Interviewer: The target is bacterial thioredoxin: MKVVTDNTFAADVLQSDKPVLVDFWAEWCVPCKKVDPLLAEIAESELGSQVEIVKVNIDENPQTAMAYQVMSVPTLTIFKGGERVNSVAGAKPKSFLVNFIESAL

The starting nanobody, numbered sequentially along its chain, is: QVQLVETGGGLVQPGGSLRLSCTASGFTFSDYDMHWVRQAPGKGLEWLSGIDDSGDGAFYADSVKGRFTISRDNAKNTLYLQMNSLQPDDTAVYFCAKDREPDIATRPPYWGQGTQVTVSS

Predicted complex (target, then binder):
Amino acid sequence: MKVVTDNTFAADVLQSDKPVLVDFWAEWCVPCKKVDPLLAEIAESELGSQVEIVKVNIDENPQTAMAYQVMSVPTLTIFKGGERVNSVAGAKPKSFLVNFIESAL
Amino acid sequence: QVQLVETGGGLVQPGGSLRLSCTASGFTFSDYDMHWVRQAPGKGLEWLSGIDDSGDGAFYADSVKGRFTISRDNAKNTLYLQMNSLQPDDTAVYFCAKDREPDIATRPPYWGQGTQVTVSS
């Protein structure tokens, strides 16, 4: 999955022509690692052509993490048209993730 | 109340091995992801390894990958860290850590008193 940083967030997320699912994560977050393969499966699916799925490490990118008040990980946030339109915290099953993405299309 | 008790630290020569244990009580151990972290003298906390609730998924920081192995025994409420090829830079207090909630990580975790590991010739 694509890695986004403080320096690239505006171009890759806020200025994207597609909805963007941002996965806020950290190295010390075991639940984040459980979600990663599920998001990779979705990215490879038909749904993955309708949404851009990207990762932001909160320790390496504190400006973005603070801007969106990310206090816990994983936090999954959908951006559409440059605006945060939905957000959920915690590891979720694949069926939840699919519905979460579809609701923002 | 959550209690985490680390044992197995000590003095070891470079290249040596140690096995750390962490006995947990006051919560349902098998519901939680567990971690090892360390704090070297004069430094901040460094996350080393994590393991999921079942023990099937194990994860490592690059600094210890290939040398350290995390495991757990849910029947014994015990977390382990096997440390091989130890070097002086591994000298630190080692802490067992528990996330505050299942399925989400928020700092700070719960942690124990720690066990000292000293790697010196």

Designer: Every structure and every effect on binding here comes from computation, not from measurement.

Interviewer: What happens with the binder's Gly57 to Leu in CDR2 and Thr106 to Ser in CDR3?

Designer: Predicted affinity stays about level, so the starting design remains the baseline. Leu57 only grazes the target's Lys34, where glycine has no steady contact. Ser106 settles against the target's Ser72, which threonine merely brushes, but the binder's Ile104 loses its contact with that same serine.

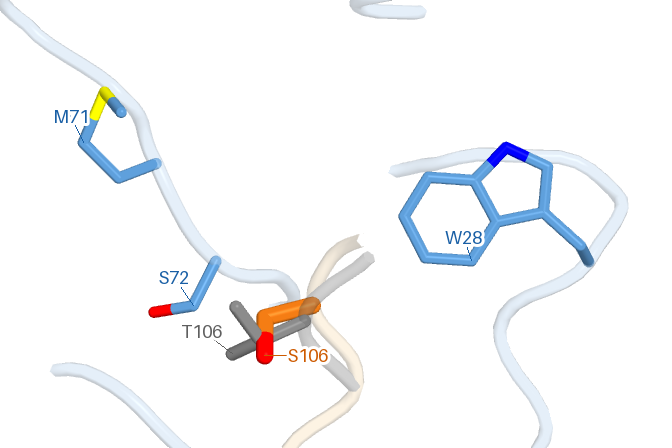
Thr106 to Ser beside Trp28, Met71 and Ser72, with the old side chain gray, the new one orange and target residues blue. Here and below, any dashes link polar atoms that lie close in one sampled model; only those that persist from model to model count as bonds in the text.

Interviewer: And Ala105 to Tyr, in CDR3?

Designer: The modelled interface improves, and this becomes the baseline. Like alanine, tyrosine lies against the target's Trp28 and Cys29 and makes a backbone hydrogen bond with Val73, but it also presses against that valine. Elsewhere, the binder's Val37 and Pro109 meet Trp28, while its Arg107 leaves Trp28 for a salt bridge with the target's Asp59. The ring probably fills a hydrophobic space that a methyl group cannot.

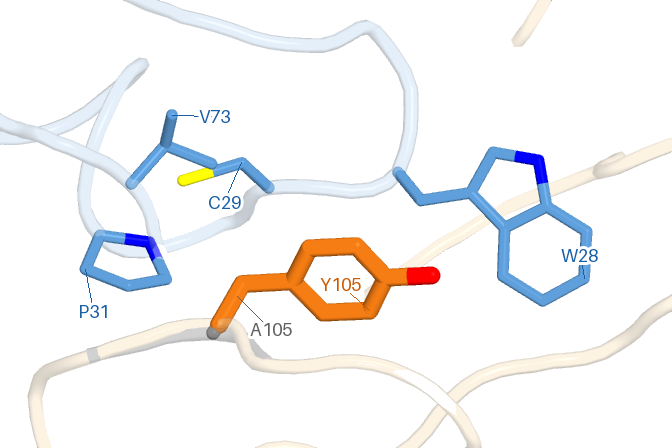
Ala105 to Tyr, with the target's Trp28, Cys29, Pro31 and Val73.

Interviewer: What about Asp33 to Ala in CDR1 with Asp103 to Leu in CDR3?

Designer: Predicted affinity falls sharply. Ala33 still touches the target's Val30, and Leu103 keeps the backbone hydrogen bond to its Ala91. Two negative charges disappear, but the contacts are unchanged and do not explain the drop.

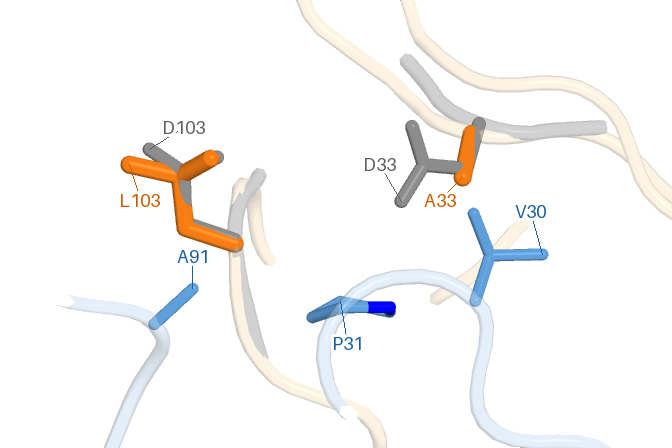
Asp103 to Leu and Asp33 to Ala, near the target's Val30, Pro31 and Ala91.

Interviewer: How does Tyr105 to Trp fare?

Designer: It comes out far behind in the prediction. Tryptophan meets the same target residues, Trp28, Cys29 and Val73, and retains the backbone hydrogen bond, so no lost contact accounts for this. Its larger double ring may simply fit the space less comfortably.

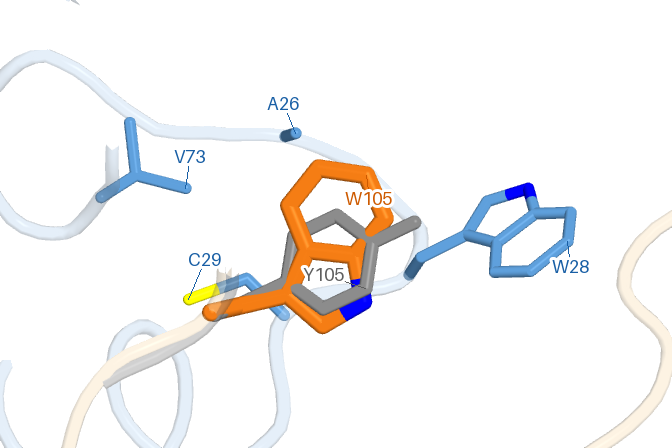
Tyr105 to Trp among the target's Ala26, Trp28, Cys29 and Val73.

Interviewer: Suppose Asp33 to Ala and Gly57 to Leu are combined with Pro109 to Leu in CDR3?

Designer: Predicted affinity rises, and all three mutations enter the baseline. Leu57 now rests against the target's Lys34, whose long hydrocarbon stem can suit a nonpolar neighbour. Ala33 keeps the contact with the target's Val30, and Leu109 takes over from proline against its Trp28. Added hydrophobic contact is a plausible cause, though no single mutation can take the credit.

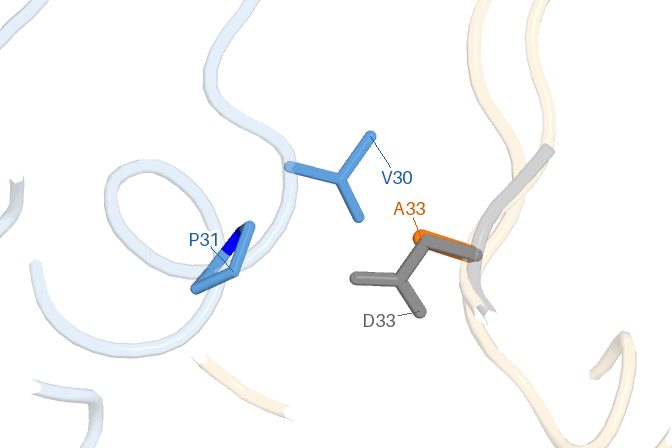
Asp33 to Ala, beside the target's Val30 and Pro31.

Interviewer: What do Asp103 to Leu and Thr106 to Val do together?

Designer: This variant comes out ahead in the prediction and is the new baseline. Position 103 gives up the salt bridge it has by now with the target's Lys34, but keeps its backbone bond to Ala91, and the binder's Asp52 pairs with the lysine instead. Val106 sits against the target's Ser72, as threonine does. Ala33 and Leu103, unfavorable as a pair earlier, are now both present, which suggests that their effect depends on the surrounding residues.

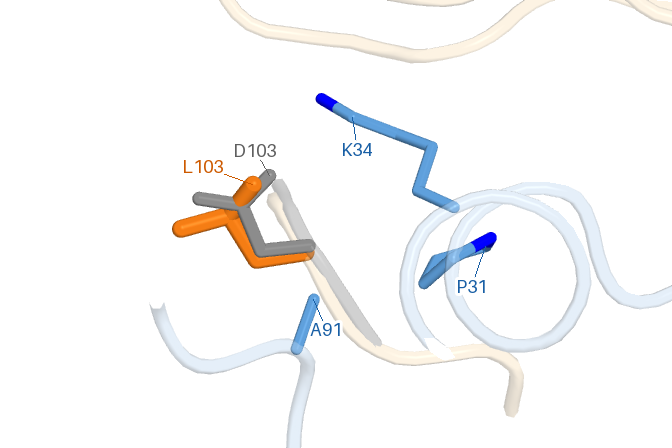
Asp103 to Leu, with the target's Pro31, Lys34 and Ala91.

Interviewer: And Leu103 to Gly with Tyr105 to Ala?

Designer: The modelled interface deteriorates badly. Both backbone hydrogen bonds survive, but position 105 no longer nestles against the target's Val73. The binder's framework also loses contacts, Val37 and Leu45 with the target's Trp28 and Trp47 with its Lys33, while Arg107 returns to Trp28. Removing the ring may shift the whole fit, although this pair cannot separate that from glycine's added flexibility.

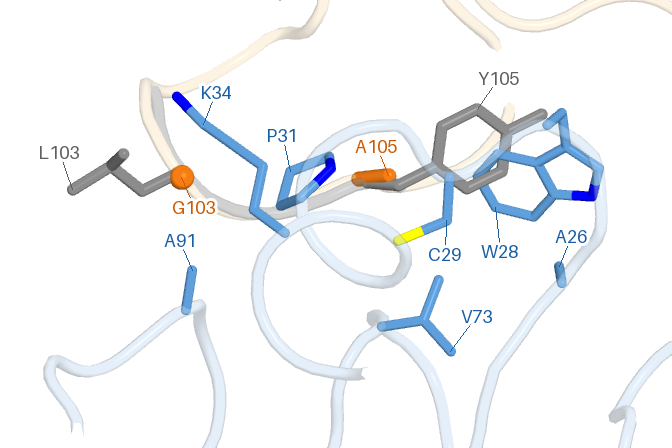
Tyr105 to Ala and Leu103 to Gly, with target residues including Trp28, Cys29, Val73 and Ala91.

Interviewer: What of His35 to Asn in CDR1, Leu57 to Phe in CDR2 and Asp99 to Lys in CDR3?

Designer: Predicted affinity falls steeply, and the binder cannot be placed reliably on the target. In the baseline, His35 skims the target's Trp28 and Val30, Asp99 skims Pro31, and Leu57 leans on Lys34. The charge reversal at 99 or either change of shape could be responsible, but there are no trustworthy new contacts to tell us.

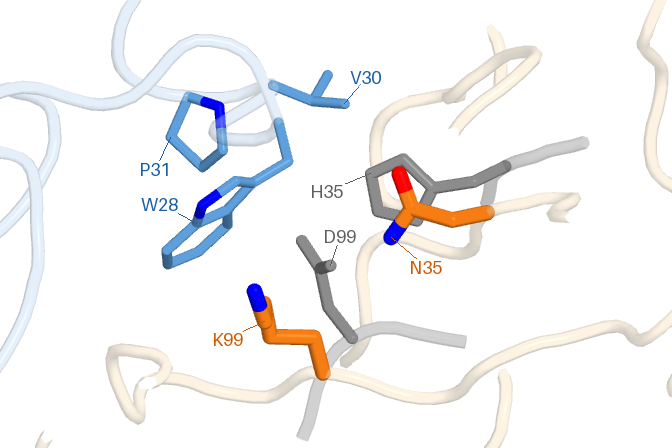
Asp99 to Lys and His35 to Asn, near the target's Trp28, Val30 and Pro31.

Interviewer: How about Ile104 to Ser and Tyr105 to Ser, side by side in CDR3?

Designer: That variant lands far behind in the prediction, with its binding position uncertain. The baseline's Ile104 covers the target's Ser72, Ala89 and Gly90, and Tyr105 covers Trp28, Cys29 and Val73. Two small polar side chains probably leave much of that surface unfilled.

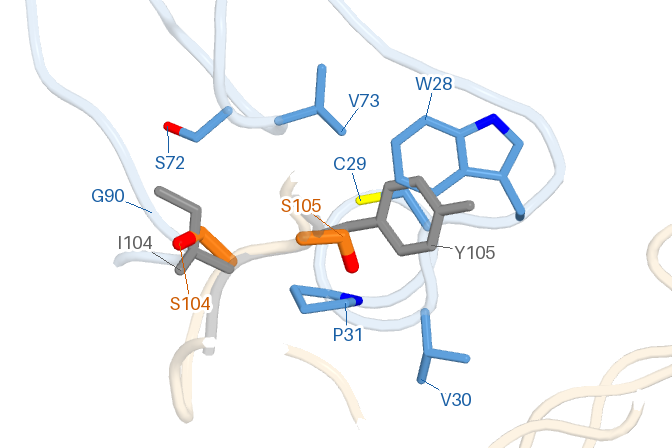
Tyr105 to Ser and Ile104 to Ser, with target residues including Trp28, Ser72, Val73 and Gly90.

Interviewer: In CDR2, what follows from Gly50 to Ile and Asp52 to Ser?

Designer: A large fall in predicted affinity, and no dependable model of the complex. Gly50 lies just within reach of the target's Val30, so a branched side chain might crowd it. Serine, being uncharged, cannot replace Asp52's salt bridge with the target's Lys34. Either mutation could matter.

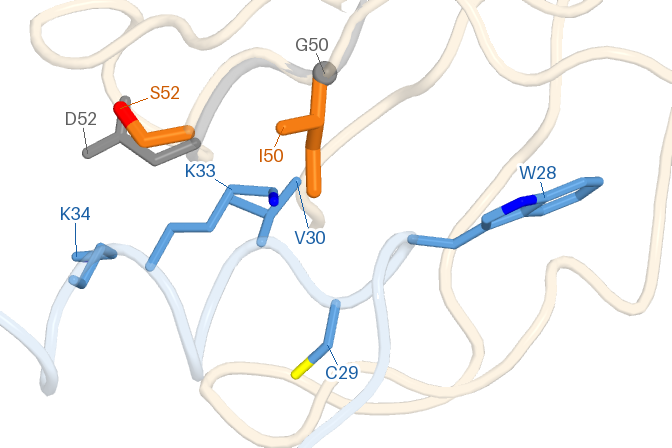
Gly50 to Ile and Asp52 to Ser, laid onto the baseline's pose near the target's Trp28, Val30, Lys33 and Lys34.

Interviewer: And Phe59 to Val in CDR2 with Tyr105 to Arg?

Designer: The modelled interface deteriorates greatly, leaving the arrangement of the two proteins in doubt. Phe59 spans the target's Val30 and Lys33 in the baseline, and valine may be too short to do so. Arginine would bring a charge to the largely nonpolar spot that tyrosine occupies. Their shares of the loss are unknown.

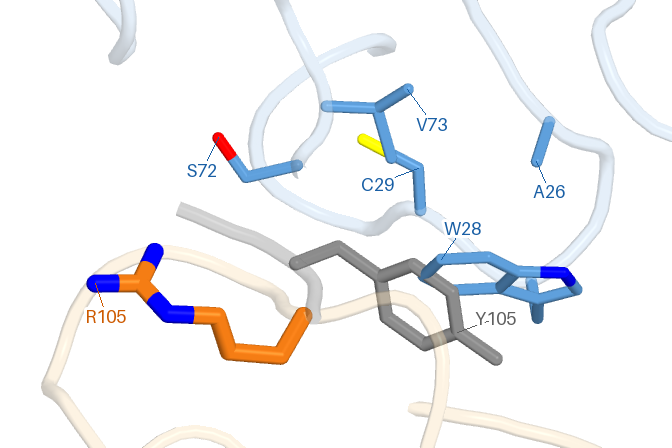
Tyr105 to Arg, with the target's Ala26, Trp28, Cys29, Ser72 and Val73.

Interviewer: What does Gly50 to Lys do alone?

Designer: Predicted affinity falls a long way, and no convincing placement emerges. A long, charged side chain replaces the glycine next to the target's Val30. A lack of room there would fit both this variant and the one containing Ile50.

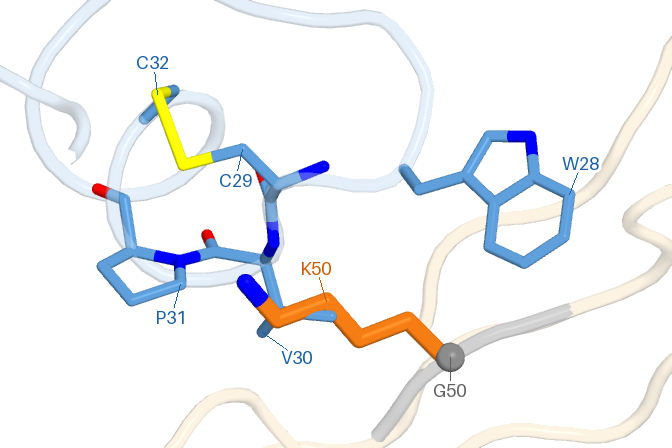
Gly50 to Lys, overlaid on the baseline's pose beside the target's Trp28, Cys29, Val30, Pro31 and Cys32.

Interviewer: And Tyr105 to Ala by itself?

Designer: It comes out far behind the baseline in the prediction. Alanine keeps the backbone bond to the target's Val73 and still touches Trp28 and Cys29, but loses the close fit against the valine. The framework contacts of Val37 and Leu45 with Trp28, and of Trp47 with Lys33, vanish again. The binder's Leu103 gains contact with Ala91 and its Arg107 with Trp28, evidently without compensating. So losing the tyrosine is costly even without glycine at 103.

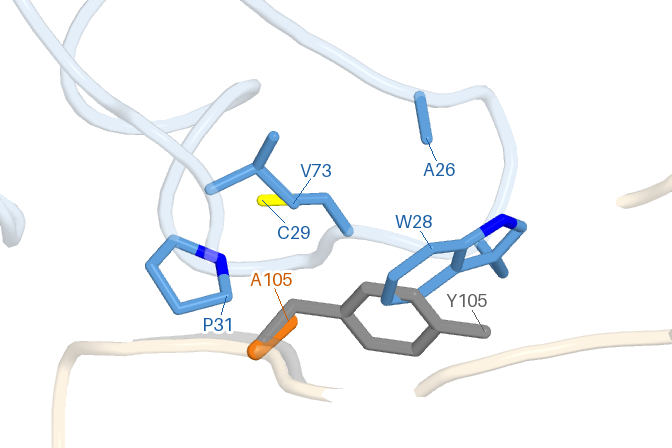
Tyr105 to Ala among the target's Ala26, Trp28, Cys29, Pro31 and Val73.

Interviewer: What about Asp52 to Thr, Tyr105 to Ala and Arg107 to Ala together?

Designer: Predicted affinity falls heavily, and the binder's position is unresolved. Besides the ring at 105, this removes the charges that pair with the target's Lys34 and Asp59. Since Ala105 alone brings a large loss, the variant cannot show what those salt bridges are worth.

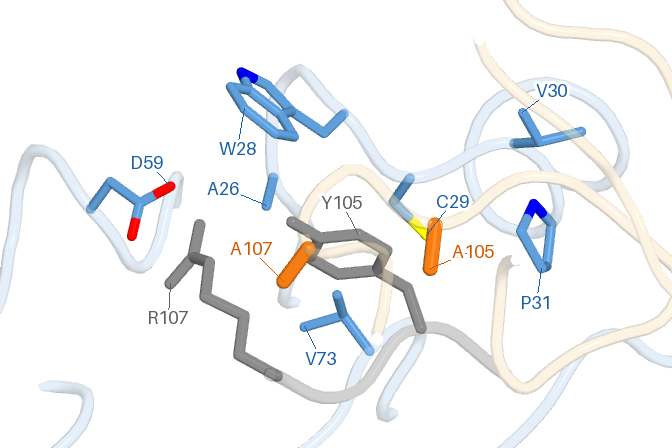
Tyr105 to Ala and Arg107 to Ala, laid onto the baseline's pose with target residues including Trp28, Asp59 and Val73.

Interviewer: How does Tyr105 to Ile compare?

Designer: The modelled interface deteriorates severely, with no reliable geometry to inspect. Isoleucine is hydrophobic, but it is shorter than tyrosine and branches next to the backbone. The space by the target's Trp28, Cys29 and Val73 seems to need a particular shape as well as a nonpolar surface.

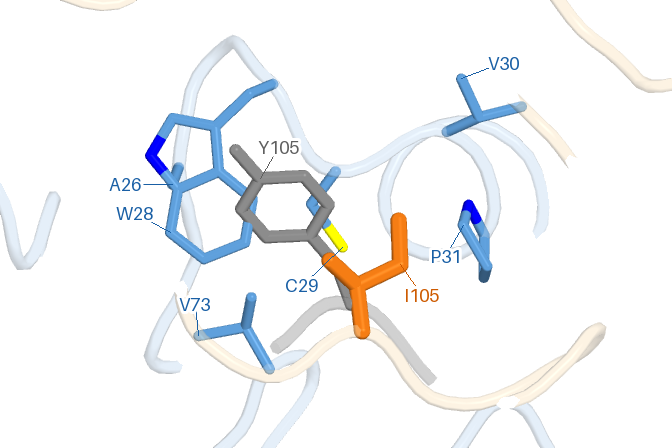
Tyr105 to Ile, with target residues including Trp28, Cys29 and Val73.

Interviewer: And Phe59 to Gln with Ile104 to Arg?

Designer: The pair trails far behind in the prediction, and how it would dock is unclear. Glutamine replaces the ring lying on the target's Val30 and Lys33, while arginine puts a long, charged chain where isoleucine meets Ser72, Ala89 and Gly90. Both trade nonpolar side chains for polar ones, a likely cost that cannot be assigned to either alone.

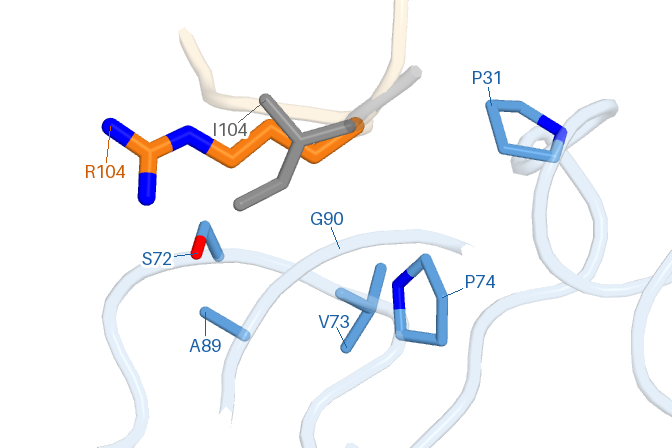
Ile104 to Arg, with target residues including Ser72, Pro74, Ala89 and Gly90.

Interviewer: Which design is best overall?

Designer: The one carrying Asp33 to Ala, Gly57 to Leu, Asp103 to Leu, Ala105 to Tyr, Thr106 to Val and Pro109 to Leu. Its predicted affinity is far above that of the start, and its interface is modelled with confidence.

Its sequence is: QVQLVETGGGLVQPGGSLRLSCTASGFTFSDYAMHWVRQAPGKGLEWLSGIDDSGDLAFYADSVKGRFTISRDNAKNTLYLQMNSLQPDDTAVYFCAKDREPLIYVRPLYWGQGTQVTVSS

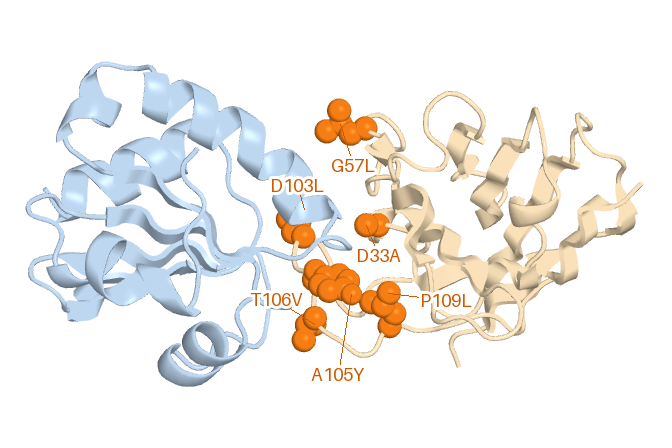
The whole final complex, with the target pale blue, the binder pale orange and side chains that differ from the start as orange spheres.

Interviewer: What does this target want from a binder?

Designer: The predictions favor a CDR3 whose backbone hydrogen-bonds to the target's Ala91 and Val73 from positions 103 and 105. The clearest side-chain preference is tyrosine at 105, where alanine, isoleucine and tryptophan each do much worse. The best model also surrounds the target's Trp28 with hydrophobic binder residues: Val37, Leu45, Trp47 and Trp111 from the framework, and Leu109 from CDR3.

Other preferences rest on combined mutations and are less certain. On the binder, they point to nonpolar Ile104 over the target's Ser72, Ala89 and Gly90, aromatic Phe59 across Val30 and Lys33, and Leu57 along Lys34. They also point to complementary charges, with the binder's Asp52 facing Lys34 and its Arg107 facing Asp59.

As for what to avoid, the predictions argue against bulk at the binder's Gly50, and against polar or charged replacements for the side chains at 59, 104 and 105.